Mutating a nanobody against a Chloroflexota cupin protein

A histidine, a polar residue among valines and leucines, stands out on the strands of this binding site, which also takes in a helix and several loops. The target is a cupin domain-containing protein from a Chloroflexota bacterium, and the sequence may cover just one domain of it.

Target sequence: MAEKKKSATKLRPVEGQVHEFPVLGEMTGLLQRVRANKSKRTESSLLKTGPFRITVVALDTGGQLQDHAVDGPFTVQCLLGRVALSIGGREHRLTTGDVLVAEAAMPHDISAEEASVLLVTVAAAGP

Starting nanobody (VHH) sequence: EVQLVESGGGLVRAGGSLRLSCAASLRTFDSNINAMGWFRQDPGKEREFVAAINWIFGITSYPDSVKGRFTISKDNARNAVYLQMNNLKPEDTAVYYCAVEELVGPFDFEYIYWGQGTQVTVSS

The predicted pose of the binder on its target:
């Protein structure tokens, strides 16, 4: 790619803006998009403001998310489906409505046992 | 890799309108595109965020300086975004760049692909 520019630019609107994300209302579209991806995974960033990050993750059956590390405490809520989450040498199964909370940065892997949508929130510790 | 082609810039009087277009080509099936956006830059200054649209949810974002005057929209079939700029002011004069936000690590997205820019000049 001859036209790749350096430096990242701030993604988010200025402080004080309010955004409404109809995640459940867009569930069908999310699942259709993930089925079109070879990785069986798609992600959408809803917020990245300072240390606060919110991401929606969609996984088709057998889809995986391997995260080397998040840089702070985090939560994973299963909005739809069923996933197995491996963290700290233990496996946790989340189904629709379940929330997993990690109070510190920990590597984790997630695999979908069926088509699933997750809401992931991270409170990054920063450098 | 993503290639971006911008069009629609030009000279317009204050109070006028312009519509910018940007088409993206995708070279890989699993591109990890999260959003497309528009940025602008005066000579010698840092690029300024102007508008973005989340590719999955279609949610748009604008800074206060353009909110209510500019509207971003997308066409998924053409992998394209548009920026409708109304009630243009001389301070909107800049080179406008289209950009693609892509996944650069787990839960980490950055604008890393940029177009060549299109000049918008607003005369008083």
């Amino acid at each position: 790619m001859a036209e790749k520019k350096k430096s990242a630019t701030k993604l988010r609107p200025v402080e004080g803006q309010v955004h409404e994300f109809p995640v459940l209302g867009e569930m069908t579209g999310l699942l259709q998009r993930v089925r079109a991806n070879k990785s069986k995974r798609t992600e959408s960033s809803l917020l990245k403001t300072g240390p606060f990050r919110i991401t929606v993750v969609a996984l088709d059956t057998g889809g995986q998310l391997q995260d080397h590390a998040v840089d702070g405490p985090f939560t994973v809520q299963c909005l739809l489906g069923r996933v197995a989450l491996s963290i700290g040498g233990r496996e946790h199964r989340l189904t629709t409505g379940d929330v997993l909370v990690a109070e510190a940065a920990m590597p984790h892997d997630i695999s979908a046992e069926e088509a699933s949508v997750l809401l992931v929130t991270v409170a990054a510790a920063g450098p | 890799e993503v290639q971006l082609v911008e069009s629609g810039g030009g000279l317009v009087r204050a109070g006028g309108s312009l519509r910018l277009s940007c088409a993206a080509s995708l070279r890989t099936f699993d591109s990890n595109i999260n959003a497309m956006g528009w940025f602008r830059q005066d000579p010698g200054k840092e690029r300024e965020f102007v508008a973005a649209i989340n590719w999955i949810f279609g949610i748009t974002s604008y800074p206060d300086s353009v909110k209510g005057r500019f509207t971003i929209s997308k066409d998924n079939a053409r992998n394209a975004v548009y920026l409708q700029m109304n009630n243009l002011k001389p301070e909107d004069t800049a080179v406008y760049y289209c950009a693609v936000e892509e996944l650069v690590g787990p839960f980490d997205f950055e604008y890393i692909y940029w177009g060549q820019g299109t000049q918008v000049t607003v005369s008083s």

All structures and binding effects described here are predicted by computation, and none is measured in a laboratory. Residues are numbered sequentially along each chain, without an antibody numbering scheme. Each step mutates the running best, initially the starting nanobody, and is compared with it. Mutations are always in the binder.

1. Binder Ser31, in CDR1, has no lasting contact with the target. What does p.Ser31Asp do? Result: The predicted effect is positive, and this design becomes the running best. The binder shifts, and Asp31 forms a salt bridge with target Arg33 while its backbone hydrogen-bonds to target Arg33 and Asn37. Pairing a carboxylate with the helix's arginine probably explains the gain.

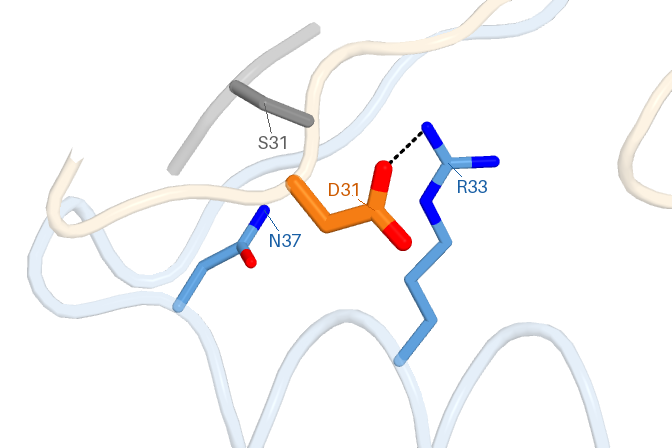
The p.Ser31Asp site with target Arg33 and Asn37, the old binder laid onto the new pose, showing the old side chain in gray, the new in orange and target residues in blue. These views use one predicted model apiece and draw its polar contacts as dashes; the discussion ignores those that don't recur across predictions.

2. Binder Asp30 in CDR1 hydrogen-bonds to target Lys38 and Ser39, while Phe57 in CDR2 rests against target Phe21, Pro22, Val23, Glu26 and Leu46. How do p.Asp30Tyr and p.Phe57Leu fare together? Result: They are predicted to be severely damaging and are dropped. No reliable binding pose emerges. Lost hydrogen bonds, a smaller nonpolar surface or both could be responsible.

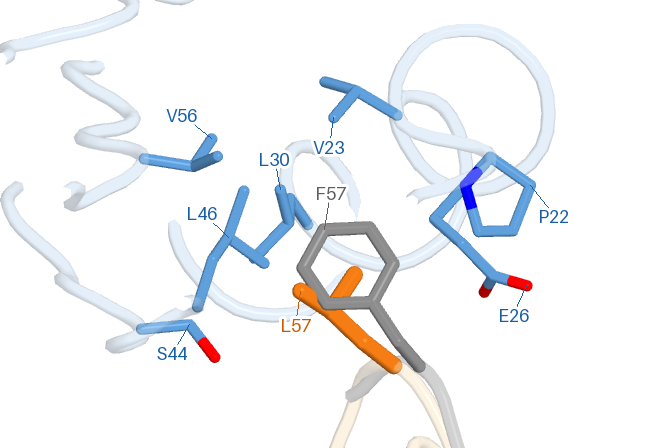
The p.Phe57Leu site with target residues including Pro22, Val23, Glu26 and Leu46.

3. Binder Asn32 in CDR1 only grazes target Arg33 and Asn37, and Phe57 occupies the patch just described. What follows from p.Asn32Gln with p.Phe57Trp? Result: The variant is predicted to bind more weakly, so the running best stands. Gln32 remains peripheral. Trp57 additionally reaches target Leu30 and Val56 and hydrogen-bonds to target Ser44, but binder Asn54 loses its bond to that serine. The larger ring may disturb its neighbors, though neither mutation is tested alone.

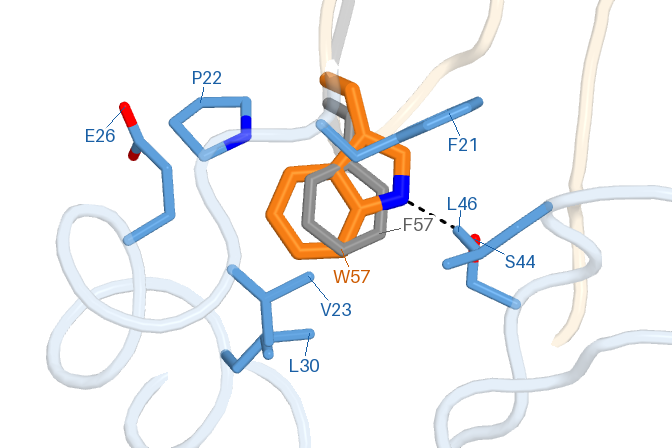
The p.Phe57Trp site with target residues including Phe21, Leu30, Ser44 and Leu46.

4. Binder Phe29 in CDR1 lies against target Lys38. What is the effect of p.Phe29Asp? Result: It is expected to help and is carried forward. In an adjusted pose, Asp29 keeps the contact and adds a salt bridge. This lysine's charge seems better matched by an acid than by an aromatic ring.

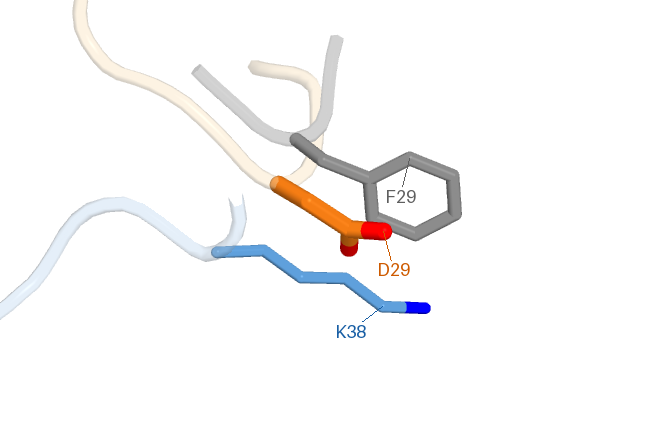
The p.Phe29Asp site with target Lys38.

5. Binder Ala52 in CDR2 makes no consistent contact. Does p.Ala52Asp change the prediction? Result: It is predicted to be tolerated, with about the same binding, and is not kept. Asp52 forms a salt bridge with target Arg12, but contacts slip elsewhere, including the backbone bond from binder Phe107 to target Glu43. Gains and losses may cancel.

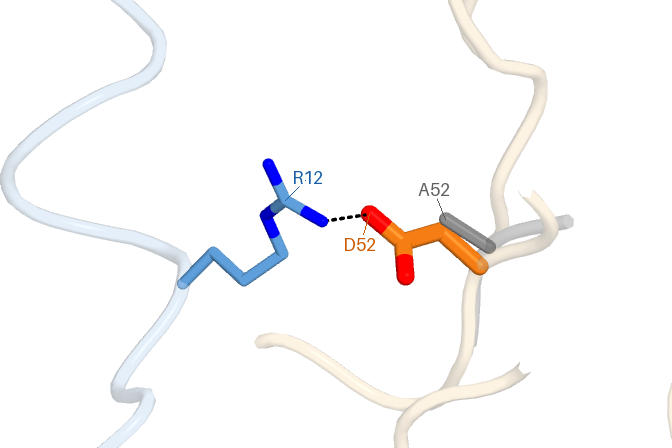
The p.Ala52Asp site with target Arg12.

6. Binder Asp30 holds the target's Asn37–Ser39 loop, Phe57 covers the patch around target Leu46, and Phe109 in CDR3 touches target Glu43, Ser44, Ser45 and Thr55. What happens with p.Asp30Ser, p.Phe57His and p.Phe109Glu? Result: The predicted effect is strongly negative, and all three are discarded. The complex cannot be modelled with confidence. Two phenylalanines become polar, and Glu109 might repel target Glu43, but the missing aspartate could matter as much.

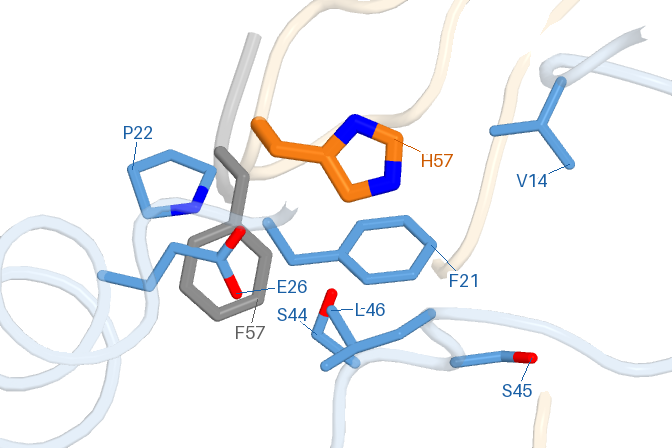
The p.Phe57His site with target residues including Phe21, Glu26 and Leu46.

7. Binder Asp30 bonds to that same loop, and the backbone of Ile33 in CDR1 bonds to target Arg33. What about p.Asp30Ser with p.Ile33Val? Result: The pair is predicted to diminish binding greatly and is set aside. The binder moves, and neither new residue holds a contact. Binder Asp31 picks up a bond to target Ser39, but Asp29 loses its salt bridge to target Lys38. Serine may be too short to anchor the loop, although Val33 could share the blame.

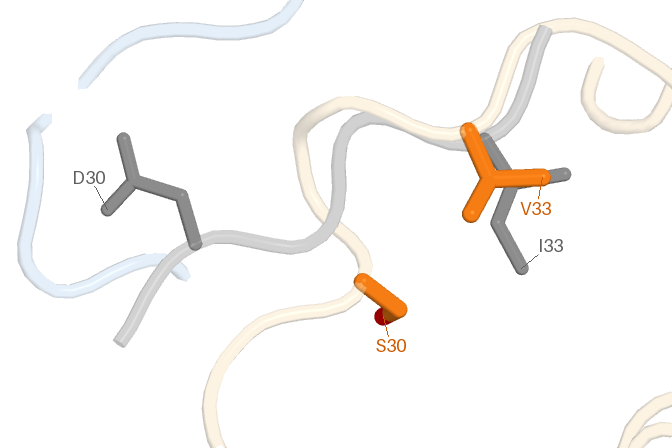
The p.Asp30Ser and p.Ile33Val sites, with the old binder laid onto the new pose.

8. Binder Phe107 in CDR3 nestles against target Glu43, Thr55, Val57, Leu65, Val70 and Val120, with a backbone bond to Glu43. How does p.Phe107Tyr compare? Result: The predicted effect is roughly neutral, leaving the running best unchanged. Tyr107 hydrogen-bonds to target His108 but gives up the backbone bond and the Leu65 contact. The hydroxyl apparently finds a partner at some cost to the fit.

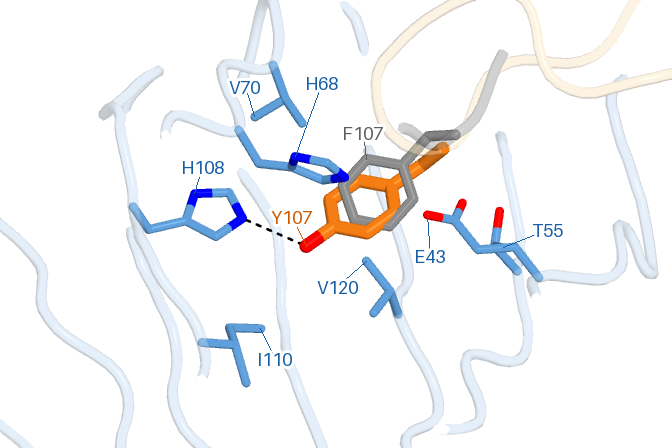
The p.Phe107Tyr site with target residues including Thr55, Val70, His108 and Val120.

9. Binder Leu103 in CDR3 touches target Glu43, and Phe107 sits as before. What comes of combining p.Leu103Val and p.Phe107Tyr? Result: This design is predicted to bind more tightly and becomes the running best. Val103 still touches target Glu43. Tyr107 bonds to target His108 while retaining Leu65 and making backbone bonds to target Glu43 and Arg53. Since tyrosine alone is neutral, the smaller valine appears to make the difference, perhaps by letting CDR3 settle. Valine is not tested without the tyrosine.

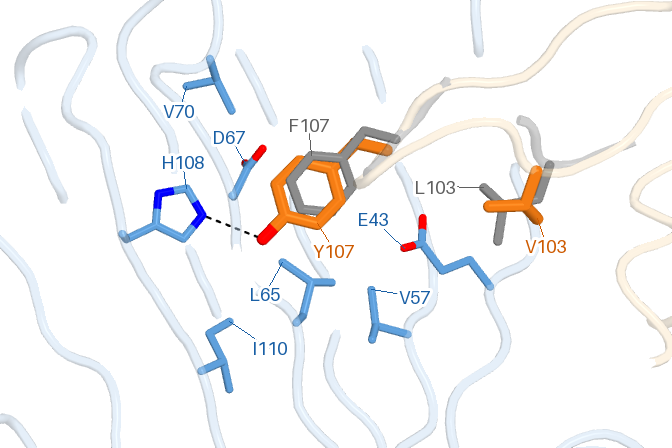
The p.Phe107Tyr and p.Leu103Val sites with target residues including Glu43, Val57, Leu65 and His108.

10. Binder Ala52 still lacks a partner, Gly105 in CDR3 brushes target Glu43, and Phe109 contacts target Glu43, Ser45, Lys48 and Thr55. What do p.Ala52Asp, p.Gly105Glu and p.Phe109Tyr do? Result: Together they are predicted to boost binding, and all are kept. Asp52 now pairs with target Lys48, Tyr109 hydrogen-bonds to target Glu43 and Thr55, and Glu105 hardly engages. Binder Gly58 also gains a backbone bond to target Arg12. The added polar contacts plausibly help, but no single mutation can be credited.

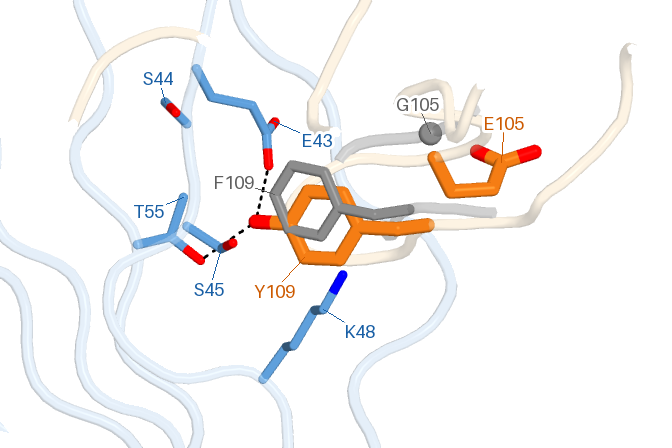
The p.Phe109Tyr and p.Gly105Glu sites with target Glu43, Ser44, Ser45, Lys48 and Thr55.

11. Binder Asp30 retains its loop bonds, while Thr60 in CDR2 touches target Leu11 and pairs backbone to backbone with target Arg12 and Val14. Where do p.Asp30Tyr and p.Thr60Ser lead? Result: They are expected to hurt badly and are not adopted. The pose changes, both positions lose their hold, and binder Asp31 loses its salt bridge to target Arg33. Every variant replacing Asp30 fares much worse, suggesting an anchoring role, though each carries other mutations too.

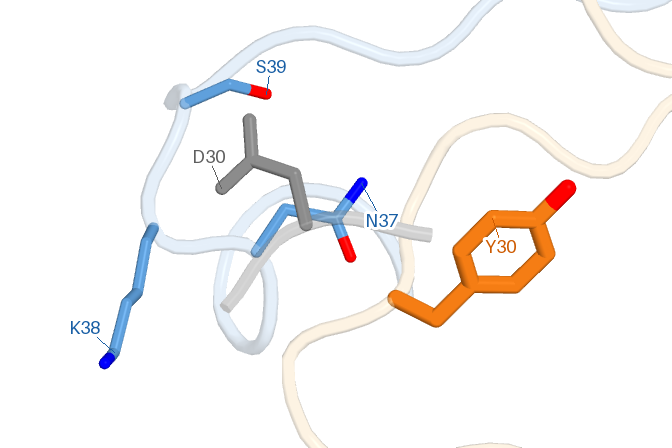
The p.Asp30Tyr site with target Asn37, Lys38 and Ser39.

12. In CDR3, binder Tyr107 bonds to target His108 amid nonpolar residues, Tyr109 bonds to target Glu43 and Thr55, and Tyr111 skims target Lys48. How do p.Tyr107Glu, p.Tyr109Met and p.Tyr111Phe fare? Result: The variant is predicted to bind far more weakly and is dropped. In a rearranged pose, Glu107 has no stable contact, Met109 meets target Lys6, and Phe111 meets target Lys4 and Lys6. A charge probably suits the nonpolar surface poorly, but the three effects cannot be separated.

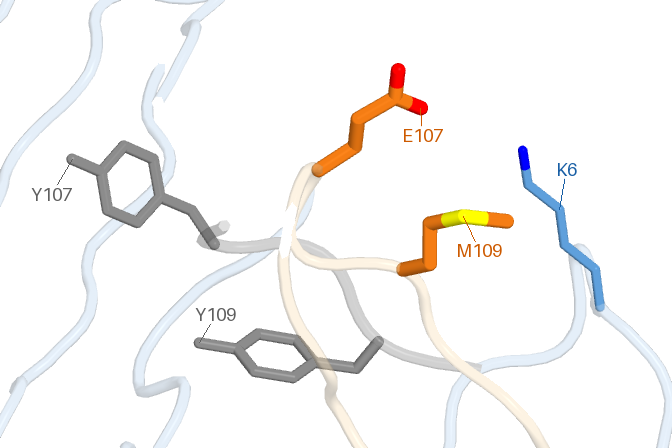
The p.Tyr107Glu and p.Tyr109Met sites with target Lys6, the old binder laid onto the new pose.

13. Binder Thr60 leans on target Leu11 and makes its bonds to target Arg12 and Val14 through the backbone. What does p.Thr60Ala do? Result: The predicted effect is negative, so threonine stays. The binder shifts, Ala60 only grazes target Glu15, and binder Gly58 and Ile59 lose contacts too. Alanine has the same backbone groups, so threonine's branched side chain may support the extended shape needed for pairing.

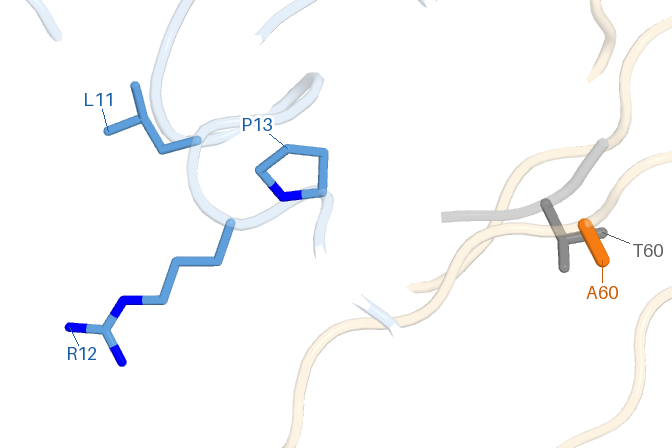
The p.Thr60Ala site with target Leu11, Arg12 and Pro13.

14. Binder Asp31 has a salt bridge to target Arg33, and Tyr109 bonds to target Glu43 and Thr55. What follows from p.Asp31Asn with p.Tyr109His? Result: The pair is predicted to diminish binding and is not kept. Asn31 preserves the backbone bonds but lacks the salt bridge, and His109 retains only a contact with target Ser45. The pose moves, and CDR2 loses its backbone bonds to target Arg12. Either the missing charge or the shorter ring could account for the decline.

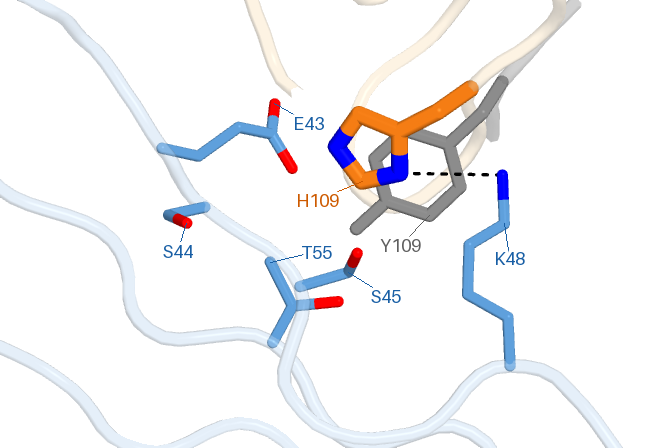
The p.Tyr109His site with target Glu43, Ser44, Ser45, Lys48 and Thr55.

15. Binder Asn54 in CDR2 hydrogen-bonds to target Ser44 and the backbone of target Ser45. What is the effect of p.Asn54Glu? Result: It is predicted to be highly damaging, and asparagine remains. Glu54 keeps the Ser44 bond but loses the other, and the shifted CDR2 gives up contacts with target Arg12, Val14 and Gly29. Glutamate is longer, charged and unable to donate a hydrogen bond, any of which could spoil a close fit.

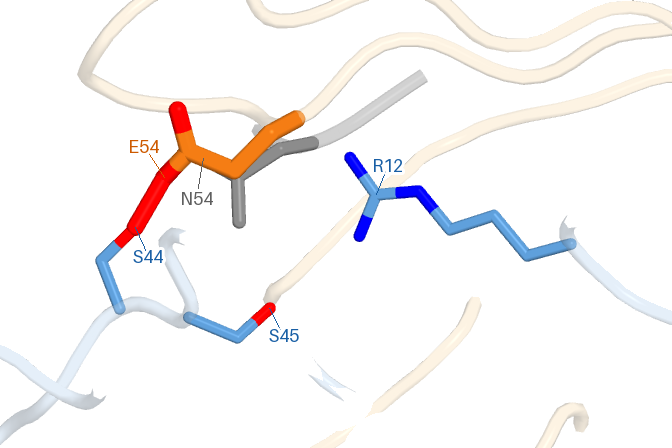
The p.Asn54Glu site with target Arg12, Ser44 and Ser45.

16. Binder Gly58 in CDR2 shares a backbone bond with target Arg12. How does p.Gly58Asn compare? Result: It is predicted to be tolerated, without a gain, so the running best stands. Asn58 makes no persistent contact, but the rest of the interface holds. This bond seems dispensable while its neighbors stay in place.

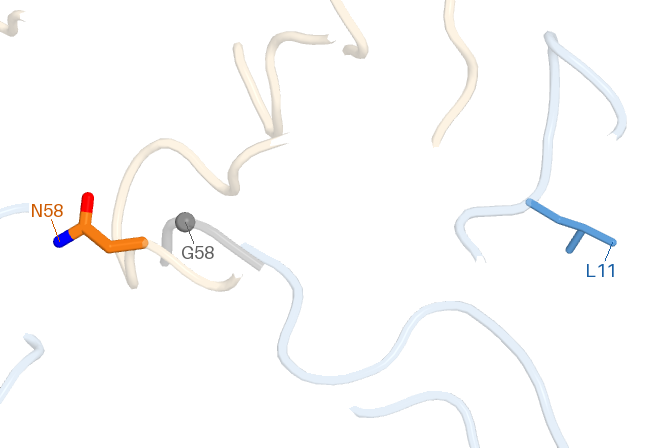
The p.Gly58Asn site with target Leu11.

17. Binder Pro106 in CDR3 rests on target Leu65. What happens with p.Pro106Leu? Result: It is expected to hurt and is discarded. Leu106 adds a contact with target His68, but binder Tyr107 loses target Val57, Leu65 and the His108 bond while gaining target Val122. Proline's rigidity probably helps position the neighboring tyrosine.

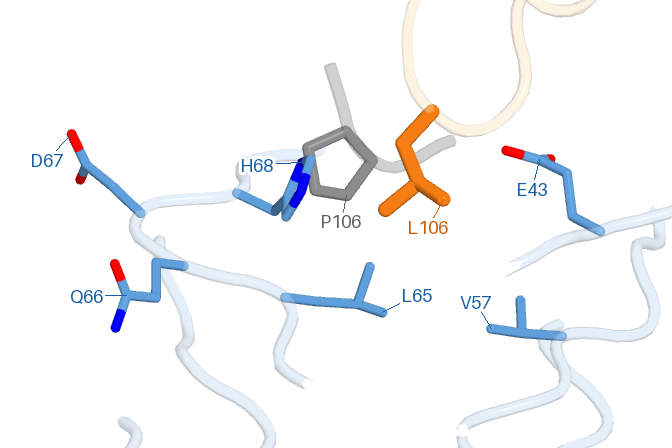
The p.Pro106Leu site with target residues including Val57, Leu65 and His68.

The overall best is the design from step 10, carrying p.Phe29Asp, p.Ser31Asp, p.Ala52Asp, p.Leu103Val, p.Gly105Glu, p.Phe107Tyr and p.Phe109Tyr. It is predicted to bind far more tightly than the starting nanobody, with a confidently modelled interface.

Final sequence: EVQLVESGGGLVRAGGSLRLSCAASLRTDDDNINAMGWFRQDPGKEREFVADINWIFGITSYPDSVKGRFTISKDNARNAVYLQMNNLKPEDTAVYYCAVEEVVEPYDYEYIYWGQGTQVTVSS

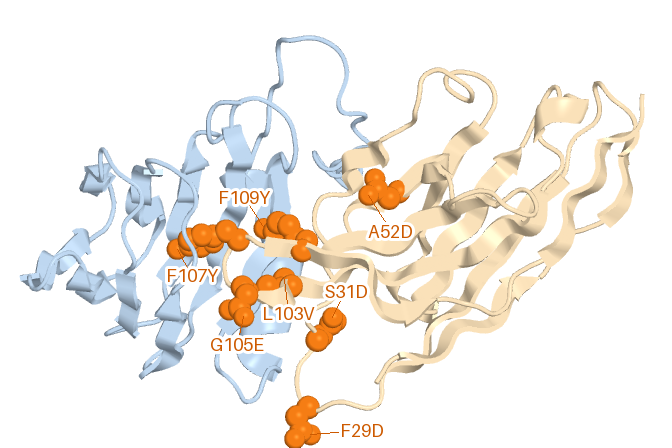
The final complex, with the target pale blue, the binder pale orange and side chains that differ from the start as orange spheres.

Against this target, the predictions favor aspartates at binder positions 29 to 31, facing target Arg33 and the Asn37–Ser39 loop. In CDR2 they favor the short amide of Asn54 beside target Ser44 and Ser45, the ring of Phe57 near target Leu46, and branched Thr60 along the target's Leu11–Val14 stretch. In CDR3 they favor compact Val103 and rigid Pro106 alongside Tyr107, which covers nonpolar strand residues and reaches target His108. Binder Tyr109, bonding to target Glu43 and Thr55, and Asp52, pairing with target Lys48, are favored as part of a combination. The evidence for binder Asp30 and Phe57 likewise comes only from combined mutations.

The predictions argue against glutamate at binder position 54, alanine at 60 and leucine at 106. Less directly, they argue against removing the CDR1 acids or putting charges in place of the CDR3 rings. A new contact tends to be favored when these anchors stay where they are.